# Reading the interface between a minibinder and a head decoration protein

The target is a head decoration protein from Hyphomicrobiales, and the sequence used here may be a single domain of it. The binding site consists mostly of loops, rich in alanine and glycine, beside a few strand residues. Such small side chains tend to leave backbone groups within a partner's reach.

Target sequence: MAKFQNEGEYVPSMLMLGHHRARKVTVKSGAGVLGKGTVLGQITADKKYLKSIAAATDGSQVPDAILSEQVDATSADVEVVVYIAGEVDQEKLILGAGHTLGSVDAVFRTKSIWLVKPMG

Starting binder, a helical design of 63 residues: MSEADYQRFRRDFFAEARRLEAIARAEGESADREAMMDIFNTVRARHPAVGPEAFERVMRDYQ

Modelled complex:
Amino acid sequence: MAKFQNEGEYVPSMLMLGHHRARKVTVKSGAGVLGKGTVLGQITADKKYLKSIAAATDGSQVPDAILSEQVDATSADVEVVVYIAGEVDQEKLILGAGHTLGSVDAVFRTKSIWLVKPMG
Amino acid sequence: MSEADYQRFRRDFFAEARRLEAIARAEGESADREAMMDIFNTVRARHPAVGPEAFERVMRDYQ
Repeated sequence: MAKFQNEGEYVPSMLMLGHHRARKVTVKSGAGVLGKGTVLGQITADKKYLKSIAAATDGSQVPDAILSEQVDATSADVEVVVYIAGEVDQEKLILGAGHTLGSVDAVFRTKSIWLVKPMG
Repeated sequence: MSEADYQRFRRDFFAEARRLEAIARAEGESADREAMMDIFNTVRARHPAVGPEAFERVMRDYQ
């Protein structure tokens, strides 16, 4: 095994740092191409997800989850795993229009998602 | 996509874009093209007859 063990100084760069919780959700058709680490919000009426933007009024303006892998929801609903709790490398988040790390942090703290700066 | 479909979408897009620009102006900034694409995708999710090709048209109409 090559494994080494940990030696290792090699630590892969990860979006989630340590223990986390995940859930399968639907990203709504029309959402476009969304990258890993995108902050998502839930539409109140149909419970589907879009990139969270501050100007929305359908519920998705509220940061709720973090996308685990790239999806293309340009023309169809897409089922995908999202992270709903845990520590996240804040430098890997993709924020929608009108959000900042501060505004997202304020909401995520109420959902057990903690933004961290990894120290190497 | 009918003209009626596009005009309903455009009305919603303009409303959302104005809200974003008001937020940006309060911060001393202006909304950029990436932010407008975010709005386009968010609003288009409510307008299934409107395809991705409408982005350039609605941006021209918005100014």

All structures and binding outcomes here are computed, not measured.

In the starting model, the binder's first helix lies against the target loops carrying Ala55 and Ala97. Its second helix crosses target Leu50, Lys51 and Ile53 and reaches the surrounding loops, while its third touches target Thr74. Each trial makes one mutation in the parent, meaning the best design so far.

## The second helix near the target's strands

Trial 1 makes Asp38→Ala, and the predicted affinity trails the parent's by a wide margin. Binder Asp38 forms a salt bridge with target Lys51, hydrogen-bonds to the backbone of target Ala97, and rests against both and against target Ile53. Alanine can supply neither polar interaction, which may be why the variant has no reliable placement on the target.

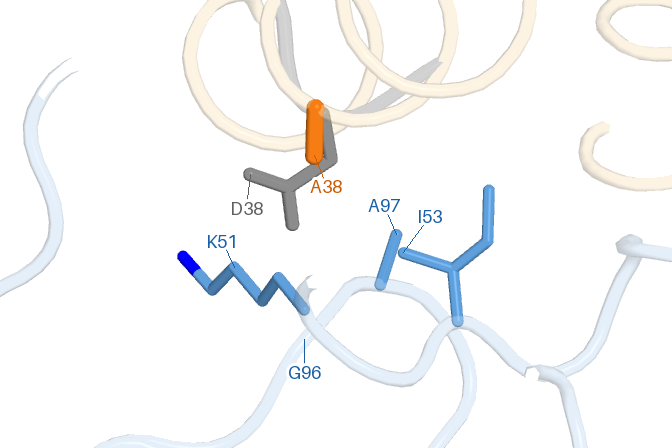
Asp38→Ala laid onto the parent's pose, with the old side chain gray, the new one orange, and target Lys51, Ile53, Gly96 and Ala97 blue. In every panel, a dashed line is a polar contact in that particular model; the description keeps to bonds found in a majority of the models.

In trial 2, what Ile39→Leu produces is much weaker predicted binding. Either side chain only grazes target Ile53, so the differences lie elsewhere. Binder Leu20 gains contact with target Ala55, but binder Glu16 loses its hydrogen bond to the backbone of target Ala56, and binder Asp38 lets go of target Ala97. Moving the side chain's branch point may alter how the helices sit.

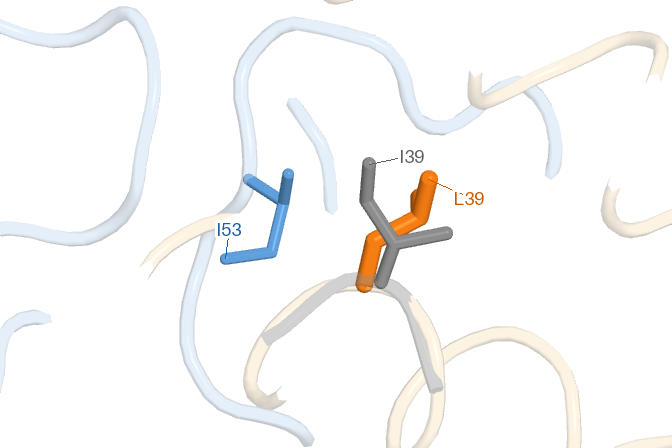
Ile39→Leu beside target Ile53.

## Where the helices meet the loops

In trial 3, the binder with Glu27→Gln is predicted to outbind the parent. The glutamate has no lasting contact with the target, whereas the glutamine hydrogen-bonds to the backbone of target Gly98. An amide can donate a hydrogen bond and a carboxylate cannot, which plausibly suits an exposed loop. Gln27 is carried forward.

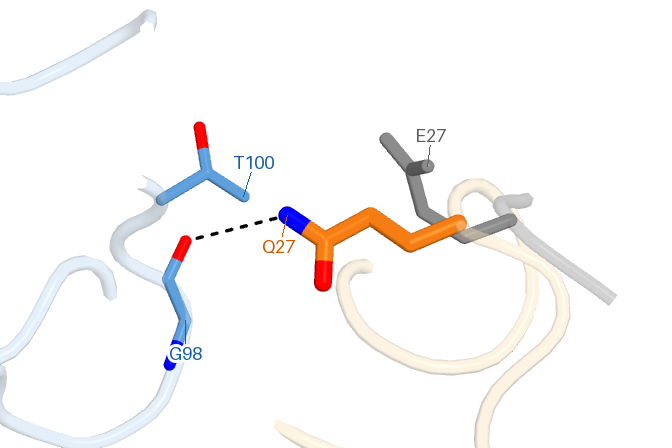
Glu27→Gln with target Gly98 and Thr100.

For Arg44→Leu, in trial 4, computed affinity is far lower than the parent's. The arginine hydrogen-bonds to the backbone of target Thr74, while the shorter, nonpolar leucine merely brushes target Gly30. Binder Pro52 also leaves target Thr74, and binder Ile39 loses the packing it has in this parent against target Ile53. The arginine seems to help seat more than its own position.

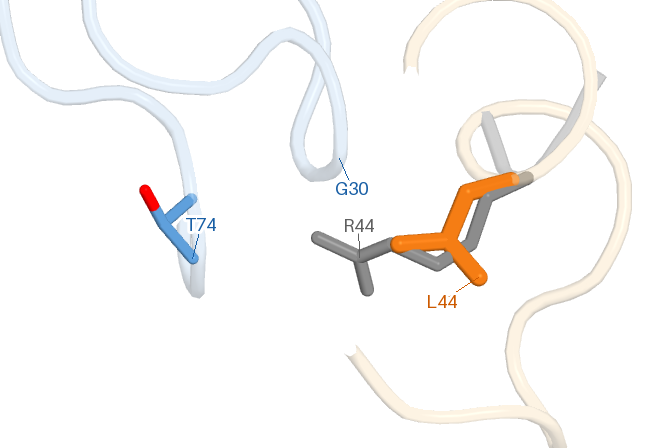
Arg44→Leu with target Gly30 and Thr74.

Against the parent, trial 5's Asp38→Glu is modelled to bind far worse. Glutamate keeps the salt bridge to target Lys51 and the backbone hydrogen bond at target Ala97, though not the packing there. New hydrogen bonds join binder Glu16 to target Thr57 and the backbone of binder Ala45 to target Lys28. However, binder Asn41, Thr42 and Arg44 lose their respective contacts with target Ala31, Ile53 and Thr74. The extra methylene probably preserves the charge pair at the cost of displacing the second helix.

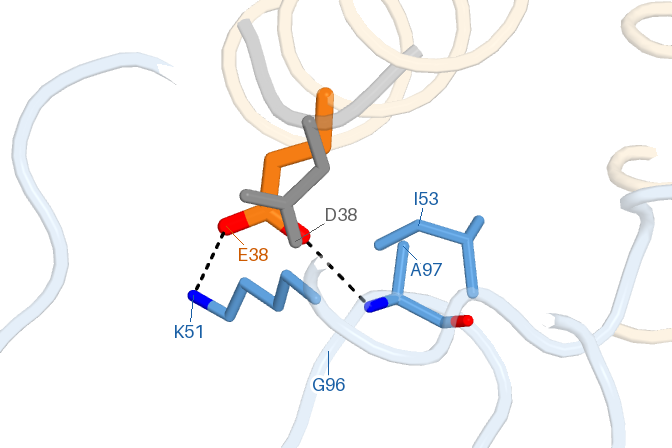
Asp38→Glu with target Lys51, Ile53, Gly96 and Ala97.

In trial 6, the expected affinity conferred by Leu20→Ile falls well below the parent's. On the first helix, isoleucine retains leucine's contact with target Ala97 and adds target Ala55. Yet binder Glu16 comes away from target Ala55, and binder Ile23 from target Ala54 and Ala55. A branch closer to the backbone may keep these neighbours from settling onto the loop.

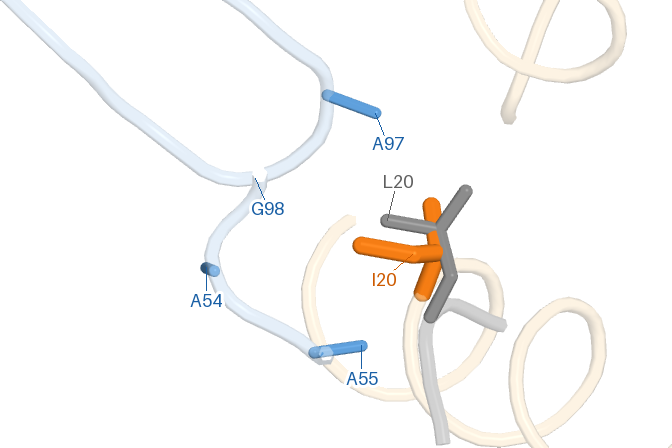
Leu20→Ile with target Ala54, Ala55, Ala97 and Gly98.

## Along the face of the second helix

Trial 7 makes Arg44→Trp, which yields much weaker predicted binding. The variant has no dependable bound arrangement, so its contacts cannot be read. Taken with the leucine result, this suggests that bulk is no substitute for arginine's long, flexible reach to the backbone of target Thr74.

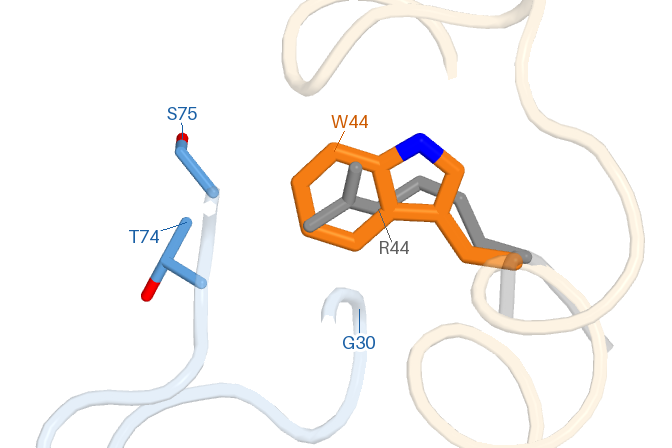
Arg44→Trp laid onto the parent's pose, with target Gly30, Thr74 and Ser75.

In trial 8, the binder with Ile39→Pro is expected to underperform the parent severely. The isoleucine lies against target Ile53, but the proline variant cannot be placed with confidence. Proline lacks the backbone NH that a helix uses for hydrogen bonding, so it probably distorts the helix right beside binder Asp38.

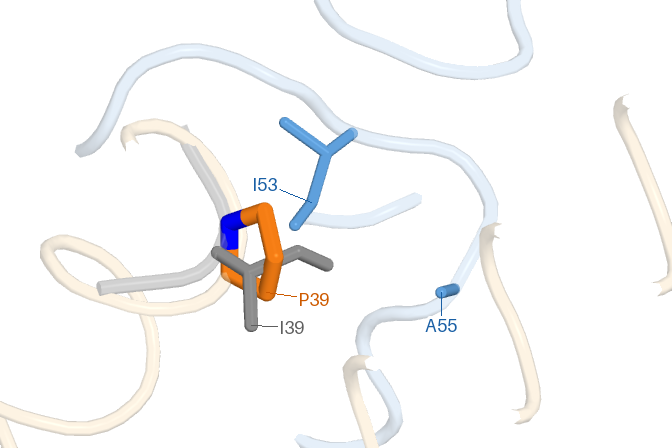
Ile39→Pro laid onto the parent's pose, with target Ile53 and Ala55.

For trial 9's Thr42→Asp, modelled affinity is far lower than the parent's. Threonine sits against the hydrophobic side chain of target Ile53, and with aspartate no convincing complex emerges. A likely reason is the cost of stripping water from a charged group to set it against a nonpolar surface.

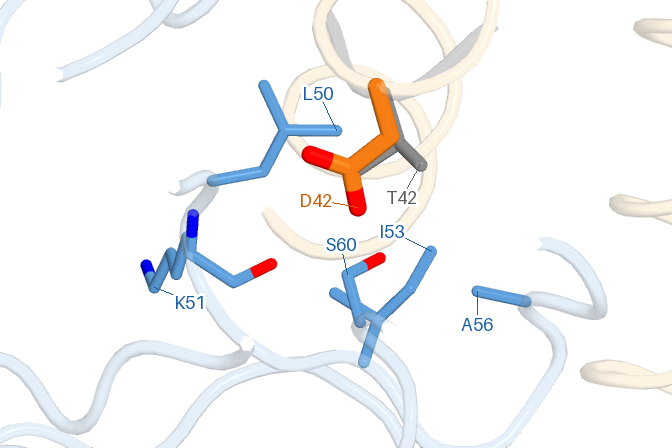
Thr42→Asp laid onto the parent's pose, with target Leu50, Lys51 and Ile53.

Compared with the parent, Asp38→Leu in trial 10 is predicted to bind much worse. Its position on the target is uncertain. Leucine branches as aspartate does, but offers no polar partner to target Lys51 or the backbone of target Ala97. Together, the alanine, glutamate and leucine variants suggest that this position needs both a carboxylate and a short reach.

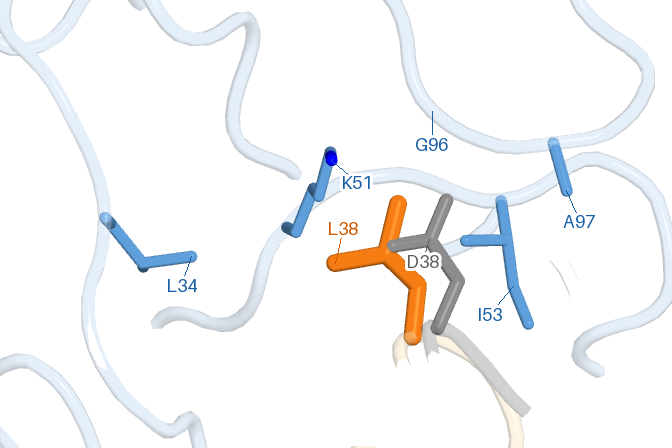
Asp38→Leu laid onto the parent's pose, with target Leu34, Lys51, Ile53 and Ala97.

## The target loop from Ala54 to Asp58

In trial 11, the computed affinity with Ile23→Phe lags far behind the parent's. Isoleucine nestles against target Ala54 and Ala55, while phenylalanine finds no stable contact. Binder Glu16 also loses target Ala55, and binder Gln27 its hydrogen bond to target Gly98. The ring may be too large for this close approach.

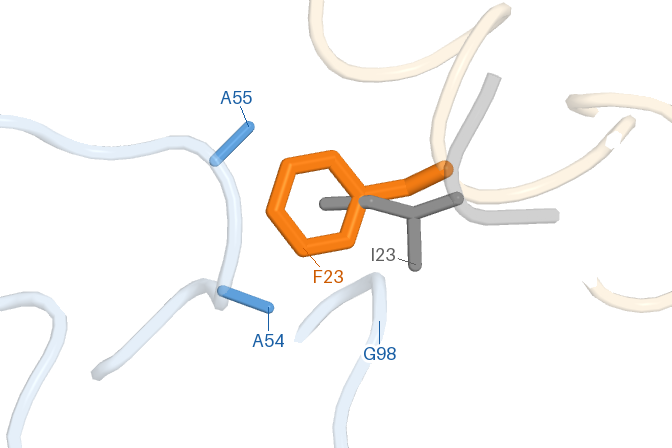
Ile23→Phe with target Ala54, Ala55 and Gly98.

What Arg46→Asn produces in trial 12 is far weaker modelled binding. Binder Arg46, on the second helix, forms a salt bridge with target Asp58, and the asparagine variant has no trustworthy placement. This small, neutral side chain may be unable either to engage the aspartate or to compensate by packing.

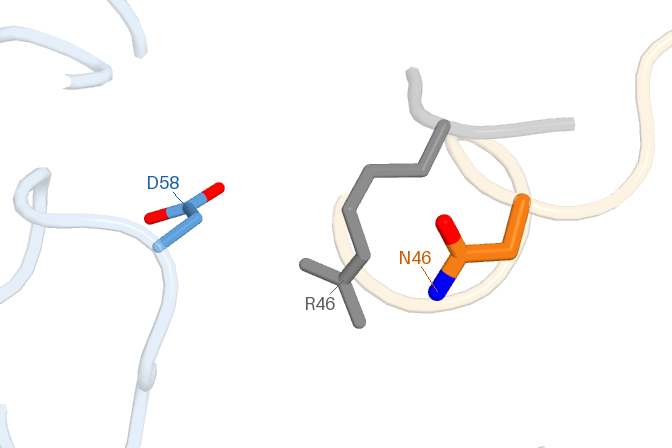
Arg46→Asn with target Asp58.

In trial 13, the binder with Ile23→Trp falls far short of the parent in predicted binding. Tryptophan does touch target Gly98, but gives up target Ala54 and Ala55. As with phenylalanine, binder Glu16 parts from target Ala55 and binder Gln27 loses its hydrogen bond. The repeated pattern supports the idea that aromatic bulk here pushes the first helix out of place.

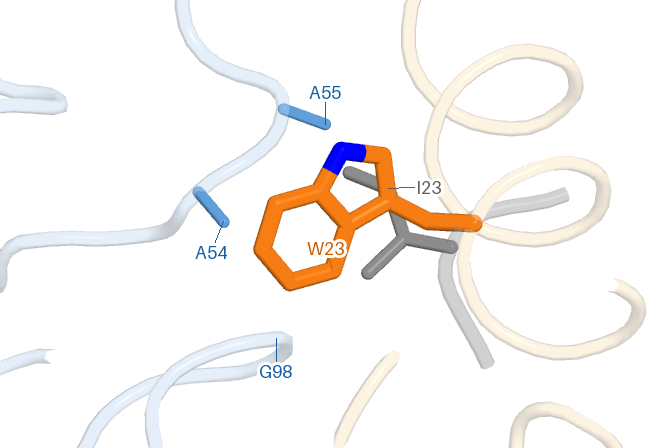
Ile23→Trp with target Ala54, Ala55 and Gly98.

For Arg46→His, in trial 14, predicted affinity is higher than the parent's. Histidine replaces the salt bridge to target Asp58 with a hydrogen bond, and lies against both that residue and target Ile43 on a strand. A salt bridge is therefore apparently dispensable. The ring seems to offer a combination of polar contact and packing surface that asparagine does not. His46 joins Gln27 in the parent.

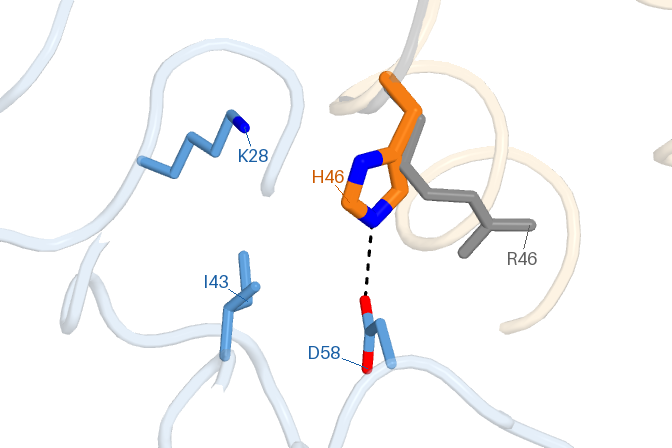
Arg46→His with target Lys28, Ile43 and Asp58.

## Around target Ala55 and Ala97

Against the parent, trial 15's Glu16→Val is predicted to bind better. In this parent the glutamate rests on target Ile53 and Ala55 with no hydrogen bond or salt bridge to the target. Valine keeps only the Ala55 contact, and binder Leu20 now meets that target residue too. The benefit may come from removing an unpaired charge from a nonpolar patch. Val16 is carried forward.

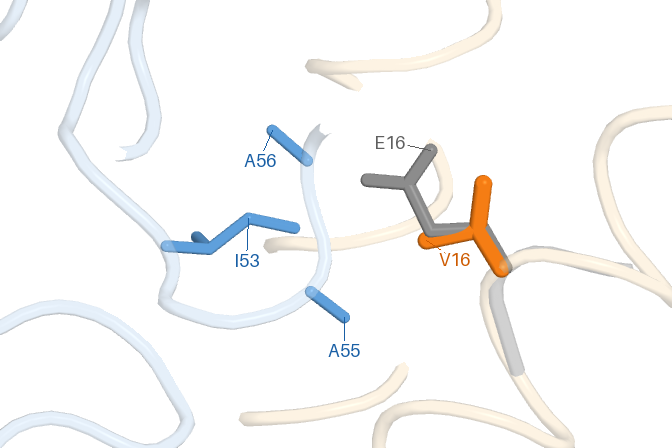
Glu16→Val with target Ile53, Ala55 and Ala56.

In trial 16, the expected affinity conferred by Ala35→Asp roughly equals the parent's. On the second helix, alanine scarcely reaches target Ala97, whereas aspartate rests against it. The closer contact brings no evident benefit, and the contacts alone do not say why. The parent keeps Ala35.

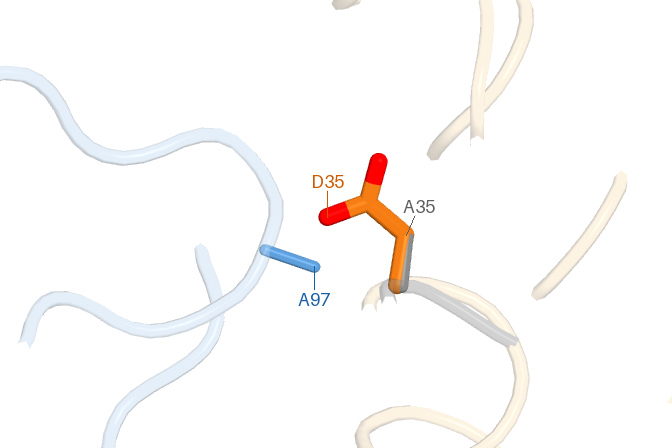
Ala35→Asp beside target Ala97.

Trial 17 makes Val16→Ala, which leaves predicted binding about the same. Alanine only skims target Ala55, and binder Leu20 loses that contact, while binder Arg19 gains packing against target Thr57 and binder Ile39 against target Ile53. This fits the inference that being rid of glutamate matters more than valine's particular shape. The parent keeps Val16.

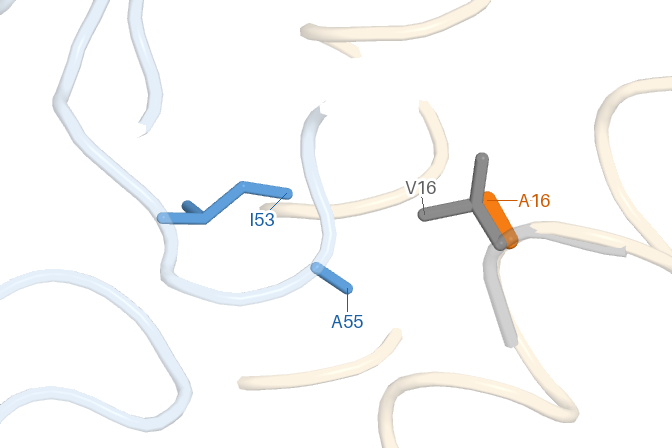
Val16→Ala with target Ile53 and Ala55.

## The interface as a whole

The best design is the one from trial 15, carrying Glu16→Val, Glu27→Gln and Arg46→His. It is predicted to bind far better than the starting design, and its interface is modelled with confidence.

Final sequence: MSEADYQRFRRDFFAVARRLEAIARAQGESADREAMMDIFNTVRAHHPAVGPEAFERVMRDYQ

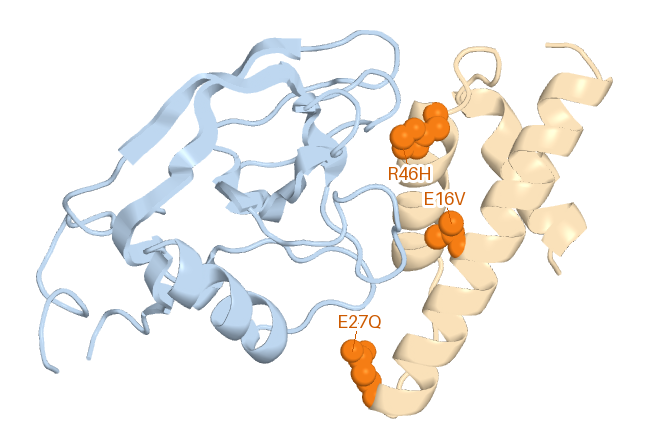
The whole final complex, with the target pale blue, the binder pale orange, and binder Val16, Gln27 and His46 as orange spheres.

The predictions favor a second helix whose polar side chains fit their partners closely. Binder position 38 wants aspartate, linking target Lys51 with the backbone of target Ala97, and position 44 wants arginine's reach to the backbone of target Thr74. At binder position 46, histidine does best, meeting target Asp58 and Ile43 together. Near target Ile53, the binder's Ile39 and Thr42 are preferred to the replacements tried.

On the first helix, the predictions favor modest nonpolar side chains against the target's alanine-rich loops: valine or alanine at 16, leucine at 20 and isoleucine at 23. Alongside them, binder Gln27 hydrogen-bonds to the backbone of target Gly98. Binder Arg19, Asn41, Ala45 and Pro52 also make contact, but no trial tests them.

The models argue against aromatic rings at binder position 23, proline at 39, a negative charge at 42, hydrophobic replacements at 38 or 44, and asparagine at 46. Even conservative swaps at 20, 38 and 39 carry large predicted costs and disturb contacts elsewhere, so a side chain at this site is best judged by what happens to its neighbours as well as by what it touches.